User: The target is a DUF5943 domain-containing protein from Pseudomonadota.

Target sequence: MAKHAPQLPIEVDSETGVWTTDALPMLYVPRHFFVNNHMGSEEVLGADAYAEILYKAGYKSAWHWCEKEAECHGLEGVAVFEHYMKRLSQRGWGLFEIERINL

Starting binder: NPGKRTHTVTIRFRLDGETYRIVITVVTTDDEDDYDEITIEITHRGKTKTRRFKLKAKAGSPKEKAKRLIIKLAHALDTAAQLVNNNPNLFDN

Computed backbone of the complex, before any changes:
């Protein structure tokens, strides 16, 4: 089977060095960076406390990303969530598929 | 349960040759002095790990609340992705 290139749209500004997707500044880092940070943080804080920090910090990020998804692509409602999920897969977090949705 | 609504999304998630099921449940409330409740359940090989969070309900039109629901779902999915990706020992206990 042919290997397919990632379809994540990446724009690179050679003057500033900034990489963007959907007009959001991005960093592309190895997975070990996140693993080492997570495990080290849990060792210091405990798993429950660290999970609460992750959740609180991530809400603001999801807000910004969902707003940009809606704006850039003319999306509303569930379509925004579906696009967000597609972008997570394209960024290498894993392959996500909706099995069931009751909203 | 007047003034509360339950929203559920079930997601199949594949990473590194493994399959996970992620169930996100958001219970929203019309009472701005109460909390929305978000539950993330991640199942792998018959074991389920659950994380629960509360977020203070905010006043808003039905349209604004629908937008916030989508943000809560995206946030919960991101949290689940991080828990699996970043914690190799998640299902060890």
């Amino acid at each position: 089977m042919a290997k397919h290139a990632p379809q994540l749209p990446i724009e690179v500004d050679s003057e500033t060095g900034v990489w963007t997707t959907d007009a959001l500044p991005m960093l592309y880092v190895p997975r070990h960076f996140f693993v080492n940070n997570h495990m080290g943080s849990e060792e210091v804080l405990g798993a429950d406390a660290y999970a609460e920090i992750l959740y609180k910090a991530g809400y603001k990020s999801a807000w910004h990303w969902c707003e940009k998804e809606a704006e850039c692509h003319g999306l509303e409602g569930v379509a925004v969530f579906e696009h967000y999920m597609k972008r997570l897969s394209q960024r290498g977090w894993g392959l996500f598929e909706i099995e069931r949705i009751n909203l | 349960n007047p003034g509360k609504r339950t929203h559920t999304v079930t997601i199949r998630f594949r990473l590194d040759g493994e399959t996970y099921r992620i169930v996100i449940t958001v219970v929203t409330t019309d009472d701005e002095d109460d909390y929305d409740e978000i539950t993330i359940e991640i199942t792998h090989r018959g074991k389920t790990k659950t994380r629960r969070f509360k977020l203070k309900a905010k006043a808003g039109s039905p349209k604004e609340k629908a937008k916030r629901l989508i943000i809560k779902l995206a946030h919960a999915l991101d949290t689940a992705a991080q828990l699996v990706n970043n914690n190799p020992n998640l299902f060890d206990n």

The structures and binding effects, however plausible, are predicted rather than measured.

The first variant changes binder F to M at position 13, I to L at 70 and N to Q at 86. These respectively touch target W93, G94 and F96; G77, V80 and F81; and F34 and H38. How is the bound state affected?

Model: It is predicted to be essentially unaltered, so the starting binder remains the working design. M13 keeps only target F96, L70 touches G77 and V78, and Q86 adds a hydrogen bond to H38.

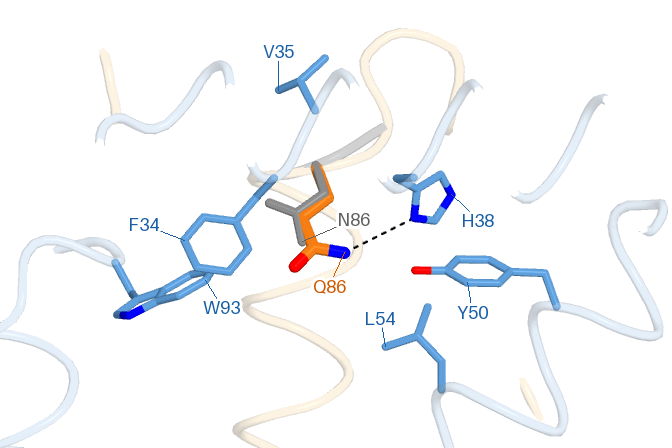
Binder N (gray) to Q (orange) at position 86 is shown with target F34 and H38 (blue). Only one of the repeated predictions is pictured each time, with dashes for its possible hydrogen bonds; some don't hold up in repeat predictions, and the text doesn't count them.

User: Where does R to Y at position 12, R to M at 51 and L to H at 77 leave binding? R12 salt-bridges target E97, R51 grazes A51, and helical L77 nestles against F81, M85, L88 and F96.

Model: Behind the working design, in the prediction. Y12 loses the salt bridge, M51 has no lasting contact, and H77 keeps only target M85 and F96. Polar histidine may suit that hydrophobic patch poorly.

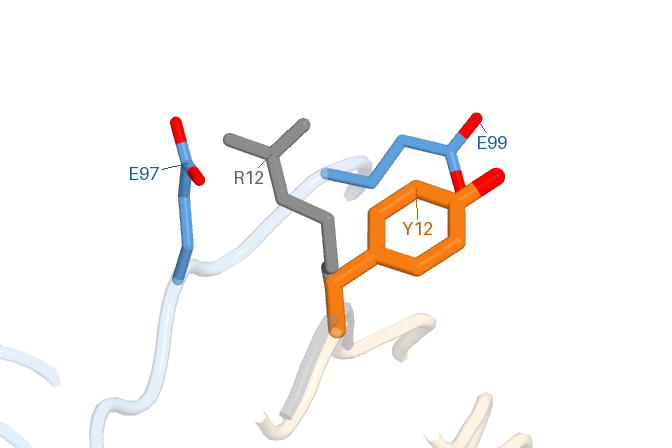
R to Y at position 12 appears with target E97 and E99.

User: Is I to T at position 70, against target G77, V80 and F81, neutral?

Model: Yes, as modelled. T70 retains target V80 and F81 and hydrogen-bonds to G77's backbone, perhaps offsetting its smaller hydrophobic surface.

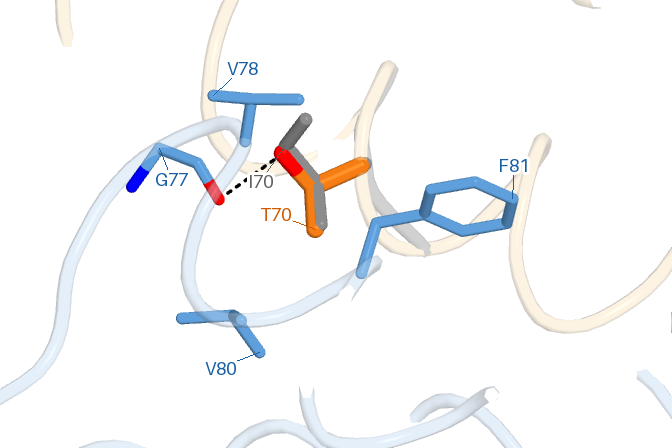
I to T at position 70 appears with target G77, V80 and F81.

User: How does F to Y at position 13, beside target W93, G94 and F96, affect the bound state?

Model: Predicted stability barely changes. Y13 gains a hydrogen bond to target W93's backbone while binder N85 loses its own, possibly an even trade.

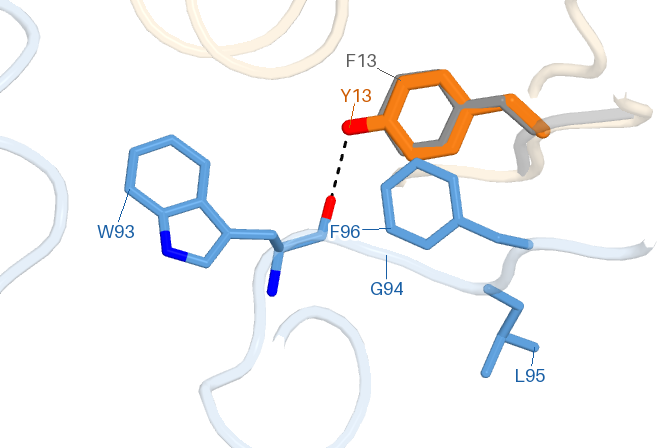
F to Y at position 13 appears with target W93 and F96.

User: Binder R21 salt-bridges target E99. Where does R to M at position 21 stand?

Model: Level in predicted binding. M21 rests against target E99, suggesting this salt bridge is dispensable.

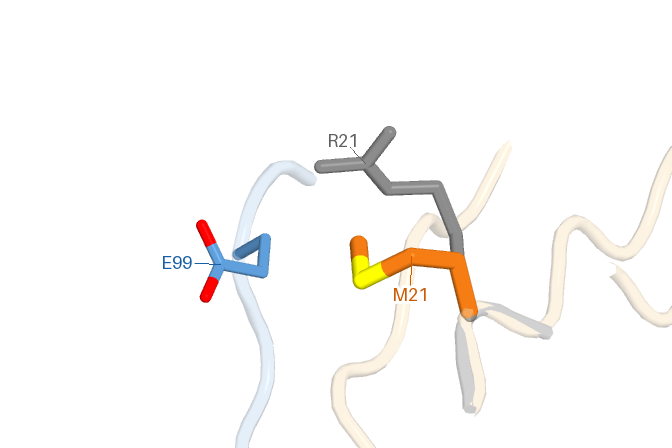
R to M at position 21 appears with target E99.

User: Is R to N at position 12, K to I at 67 and L to Y at 77 neutral? R12 pairs with target E97, K67 brushes E67, and L77 fills the hydrophobic patch.

Model: No, it is predicted to be detrimental. N12 trades its salt bridge for a hydrogen bond to target E99, I67 makes no steady contact, and Y77 loses L88 and F96. The losses at either 12 or 77 could be responsible.

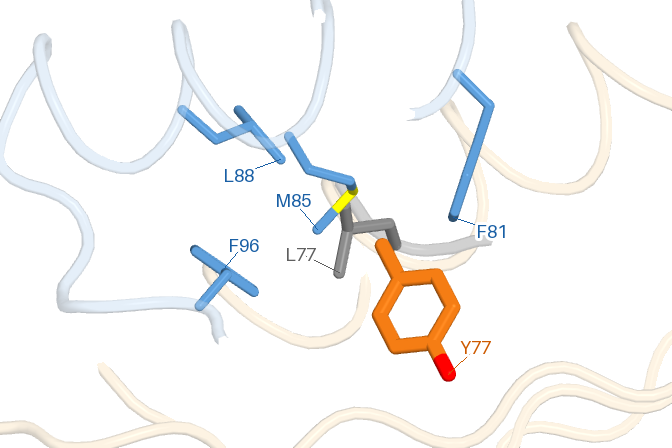
L to Y at position 77 appears with target F81, M85, L88 and F96.

User: What does N to D at position 86, against target F34 and H38, do to the bound state?

Model: Little, by prediction. D86 keeps both neighbours, which apparently tolerate its charge.

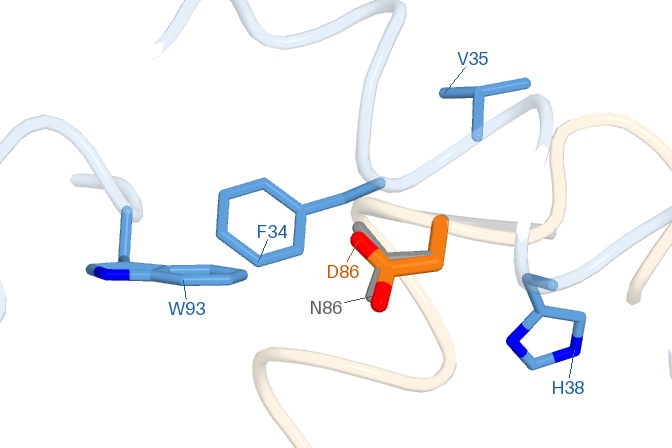
N to D at position 86 appears with target F34 and H38.

User: Where does R to E at position 14, A to W at 74 and A to D at 81 stand? R14 touches target L95, A74 meets Y84, and A81 meets W93 and F96.

Model: Behind in predicted binding. E14 keeps only its backbone bond. W74 reaches target W65 and E69, while binder I70 loses target V80 and F81. Crowding may hurt, as may D81's charge against aromatic rings.

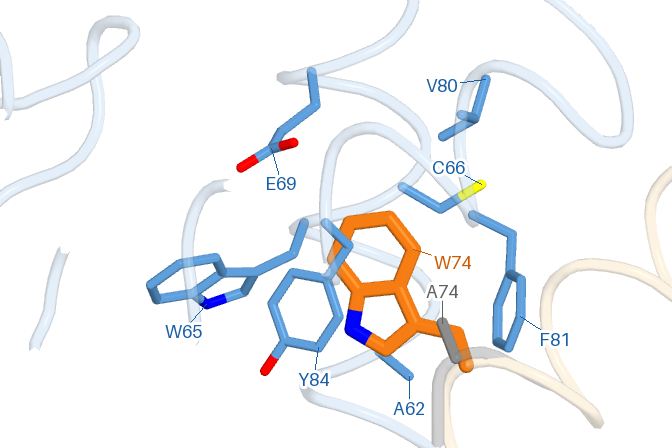
A to W at position 74 appears with target W65, E69 and Y84.

User: Is F to M at position 13, I to V at 38 and F to V at 53 neutral? F13 lies along target W93, G94 and F96; F53 touches target Y55, which I38 skims.

Model: Yes, as computed. M13 keeps target F96 and V53 keeps Y55, which may suffice, though V38 lacks steady contact.

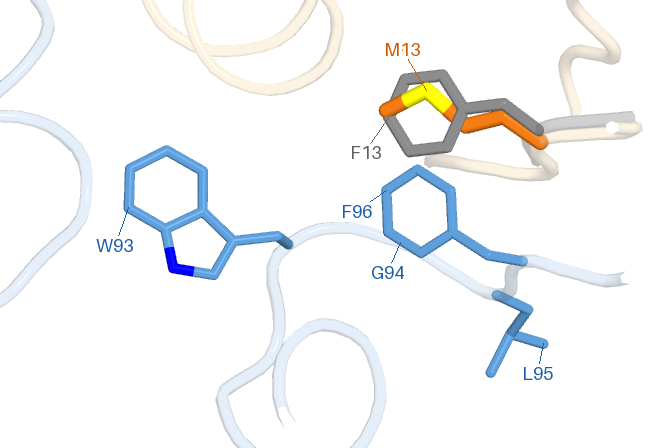
F to M at position 13 appears with target W93 and F96.

User: Binder H75, on the helix, touches target Y55, G58 and Y59, hydrogen-bonding to both tyrosines' backbones. How does H to F at position 75 affect the bound state?

Model: It is predicted to be stabilised, and this variant becomes the working design. F75 keeps those neighbours without the hydrogen bonds, suggesting this tyrosine-lined site prefers a nonpolar ring.

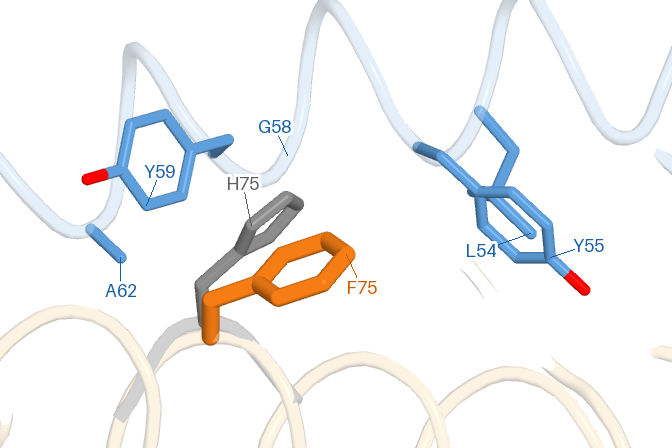
H to F at position 75 appears with target Y55, G58 and Y59.

User: Where does I to L at position 11, F to A at 13 and D to I at 78 stand? I11 and F13 share target F96, and D78 touches Y84.

Model: Level with the working design, as modelled. L11 shifts to target I98, A13 keeps only F96, and I78 adds L88 and W93, perhaps replacing the lost ring's packing.

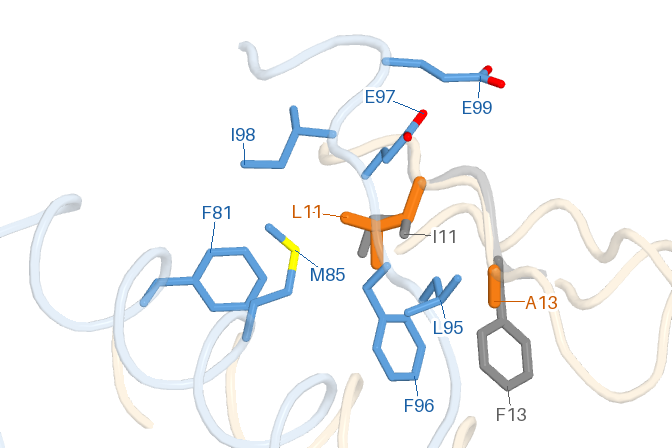
I to L at position 11 and F to A at 13 appear with target F96 and I98.

User: Is A to F at position 74, beside target Y84, neutral?

Model: No, predicted binding suffers. F74 reaches target W65, C66, E69, V80 and F81, but binder I70 loses the last two. As with tryptophan, the bulky ring probably displaces existing packing.

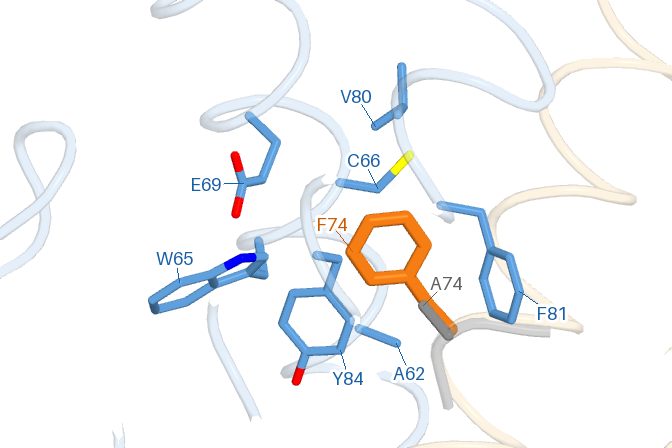
A to F at position 74 appears with target V80, F81 and Y84.

User: How does F to M at position 13 alone, by target W93, G94 and F96, affect the bound state?

Model: It is modelled as about equally stable. M13 touches only target F96, so the other contacts seem expendable.

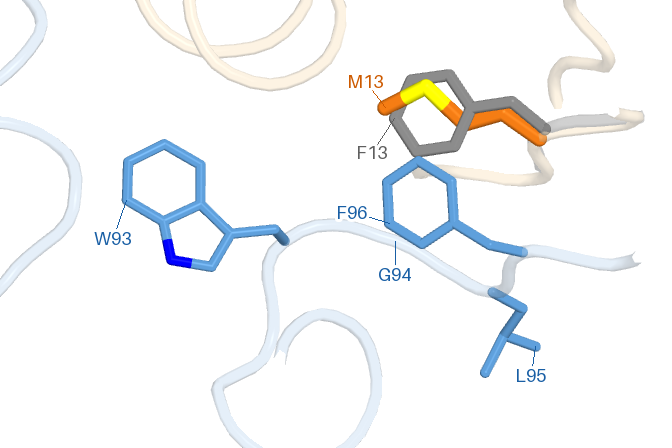
F to M at position 13 appears with target W93, G94 and F96.

User: Where does R to H at position 14, R to L at 68 and L to F at 77 stand? The originals touch target L95, W63 and the hydrophobic patch, respectively.

Model: Level, by prediction. H14 keeps its backbone bond, L68 keeps target W63, and F77 holds the whole patch plus Y84. Lacking the polar groups of histidine and tyrosine may let phenylalanine fit.

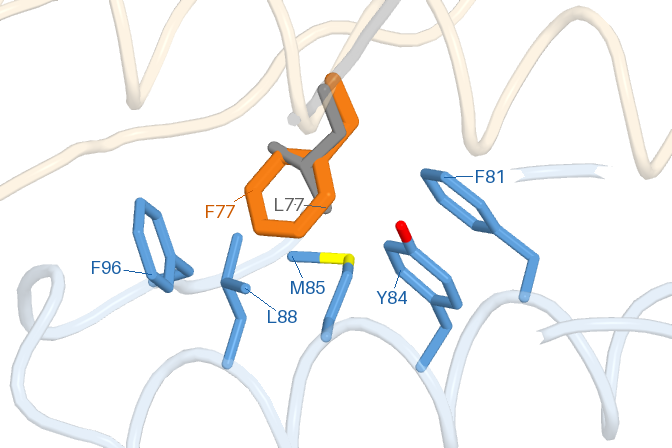
L to F at position 77 appears with target F81, Y84 and F96.

User: Is N to M at position 87, in a loop touching target H38, neutral?

Model: Yes, as predicted. M87 adds target M39, but binder D78 loses target Y84, possibly cancelling the gain.

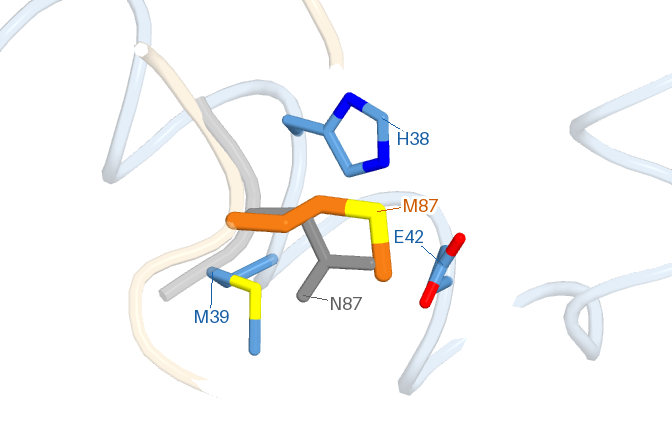
N to M at position 87 appears with target H38 and M39.

User: How do F to M at position 13, L to K at 15 and F to I at 53 affect the bound state? F13 meets target W93, G94 and F96; L15 grazes R31, W93 and G94; F53 touches Y55.

Model: It is predicted to be stabilised, and all three edits join the working design. M13 keeps target F96, I53 keeps Y55, and K15 approaches the like-charged R31, which hardly explains a gain. Elsewhere, binder I11 gains target F81 and binder R12 regains its salt bridge to target E97. These may help, but no single edit can be credited.

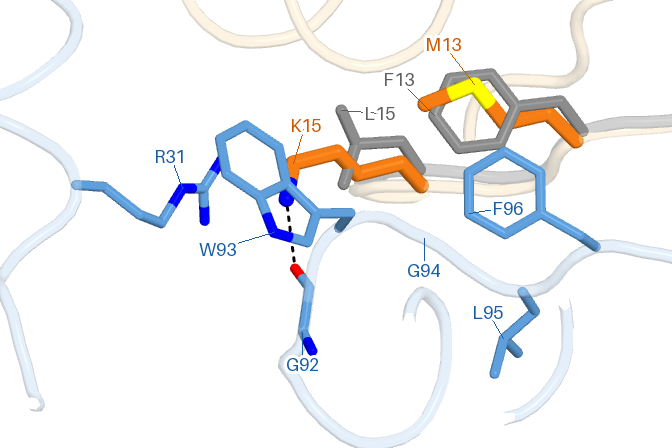
F to M at position 13 and L to K at 15 appear with target R31 and F96.

User: Where does I to V at position 53, against target Y55, stand?

Model: Level in predicted binding. V53 still reaches target Y55, so the shorter side chain seems sufficient.

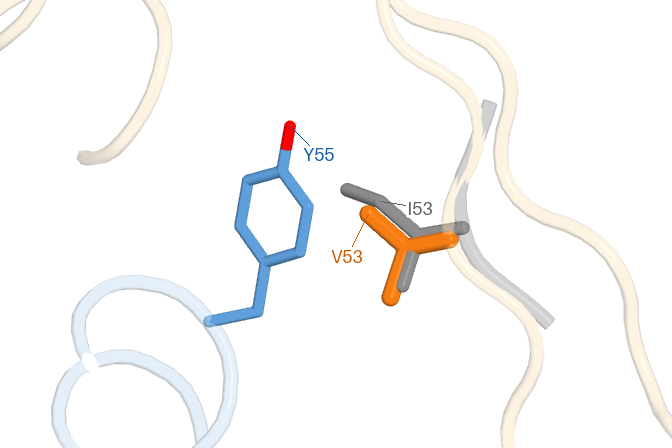
I to V at position 53 appears with target Y55.

User: Is A to V at position 74, next to target Y84, neutral?

Model: Yes, as computed. V74 adds target A62, C66 and F81, and seems small enough to leave binder I70 undisturbed.

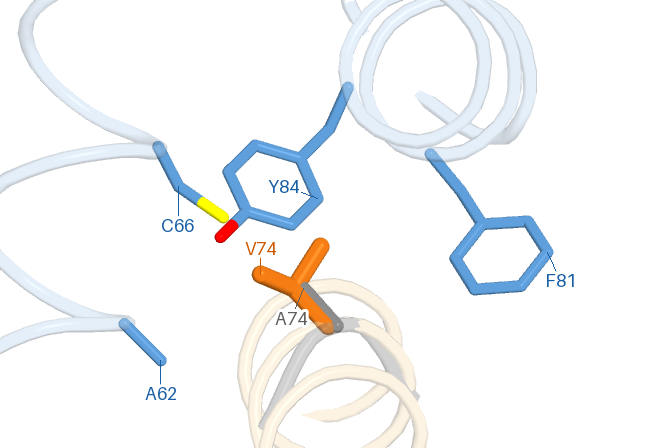
A to V at position 74 appears with target A62, C66, F81 and Y84.

User: What do F to A at position 75 and N to D at both 85 and 87 do to the bound state? F75 touches target Y55, G58 and Y59, N85 hydrogen-bonds to W93, and N87 meets H38.

Model: They are predicted to destabilise it. A75 loses target G58, D85 swaps its W93 hydrogen bond for a salt bridge to R31, and D87 nears the negative E42. Both the missing ring and charge repulsion may contribute.

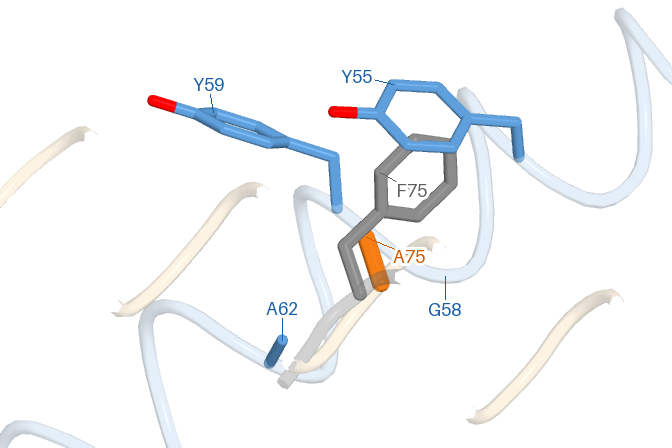
F to A at position 75 appears with target Y55, G58 and Y59.

User: Which design is best overall?

Model: The working design, carrying F to M at position 13, L to K at 15, F to I at 53 and H to F at 75. It is predicted to bind far better than the start.

Final sequence: NPGKRTHTVTIRMRKDGETYRIVITVVTTDDEDDYDEITIEITHRGKTKTRRIKLKAKAGSPKEKAKRLIIKLAFALDTAAQLVNNNPNLFDN

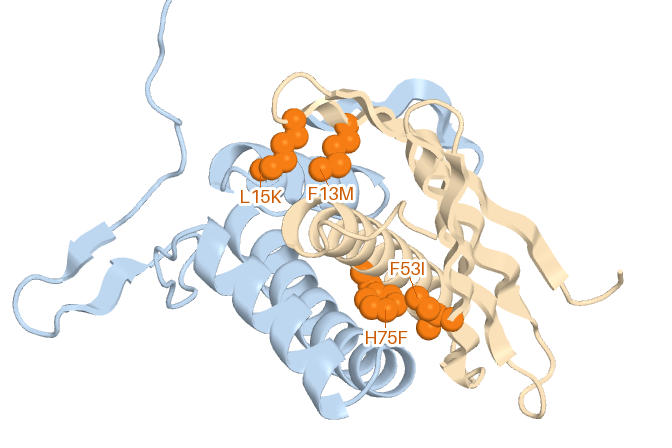
The final complex shows the target in pale blue, the binder in pale orange and the changed side chains as orange spheres.

User: What does this target want from a binder?

Model: The predictions favor a strand paired with the target's, plus a helix covering its hydrophobic surface. Binder positions 8, 10, 12 and 14 make backbone hydrogen bonds along target L95 to N102, with arginine at 12 complementing target E97 and E99.

On the helix, they favor phenylalanine at 75 against target Y55 and Y59, leucine or phenylalanine at 77 against target F81, M85, L88 and F96, and small alanine or valine at 74. Binder positions 13, 53, 70 and 86 tolerate several side chains.

They argue against bulky rings at 74. Polar rings at 77, losing arginine at 12, alanine at 75 and aspartate at 81 or 87 also look risky, though each appears only alongside other edits.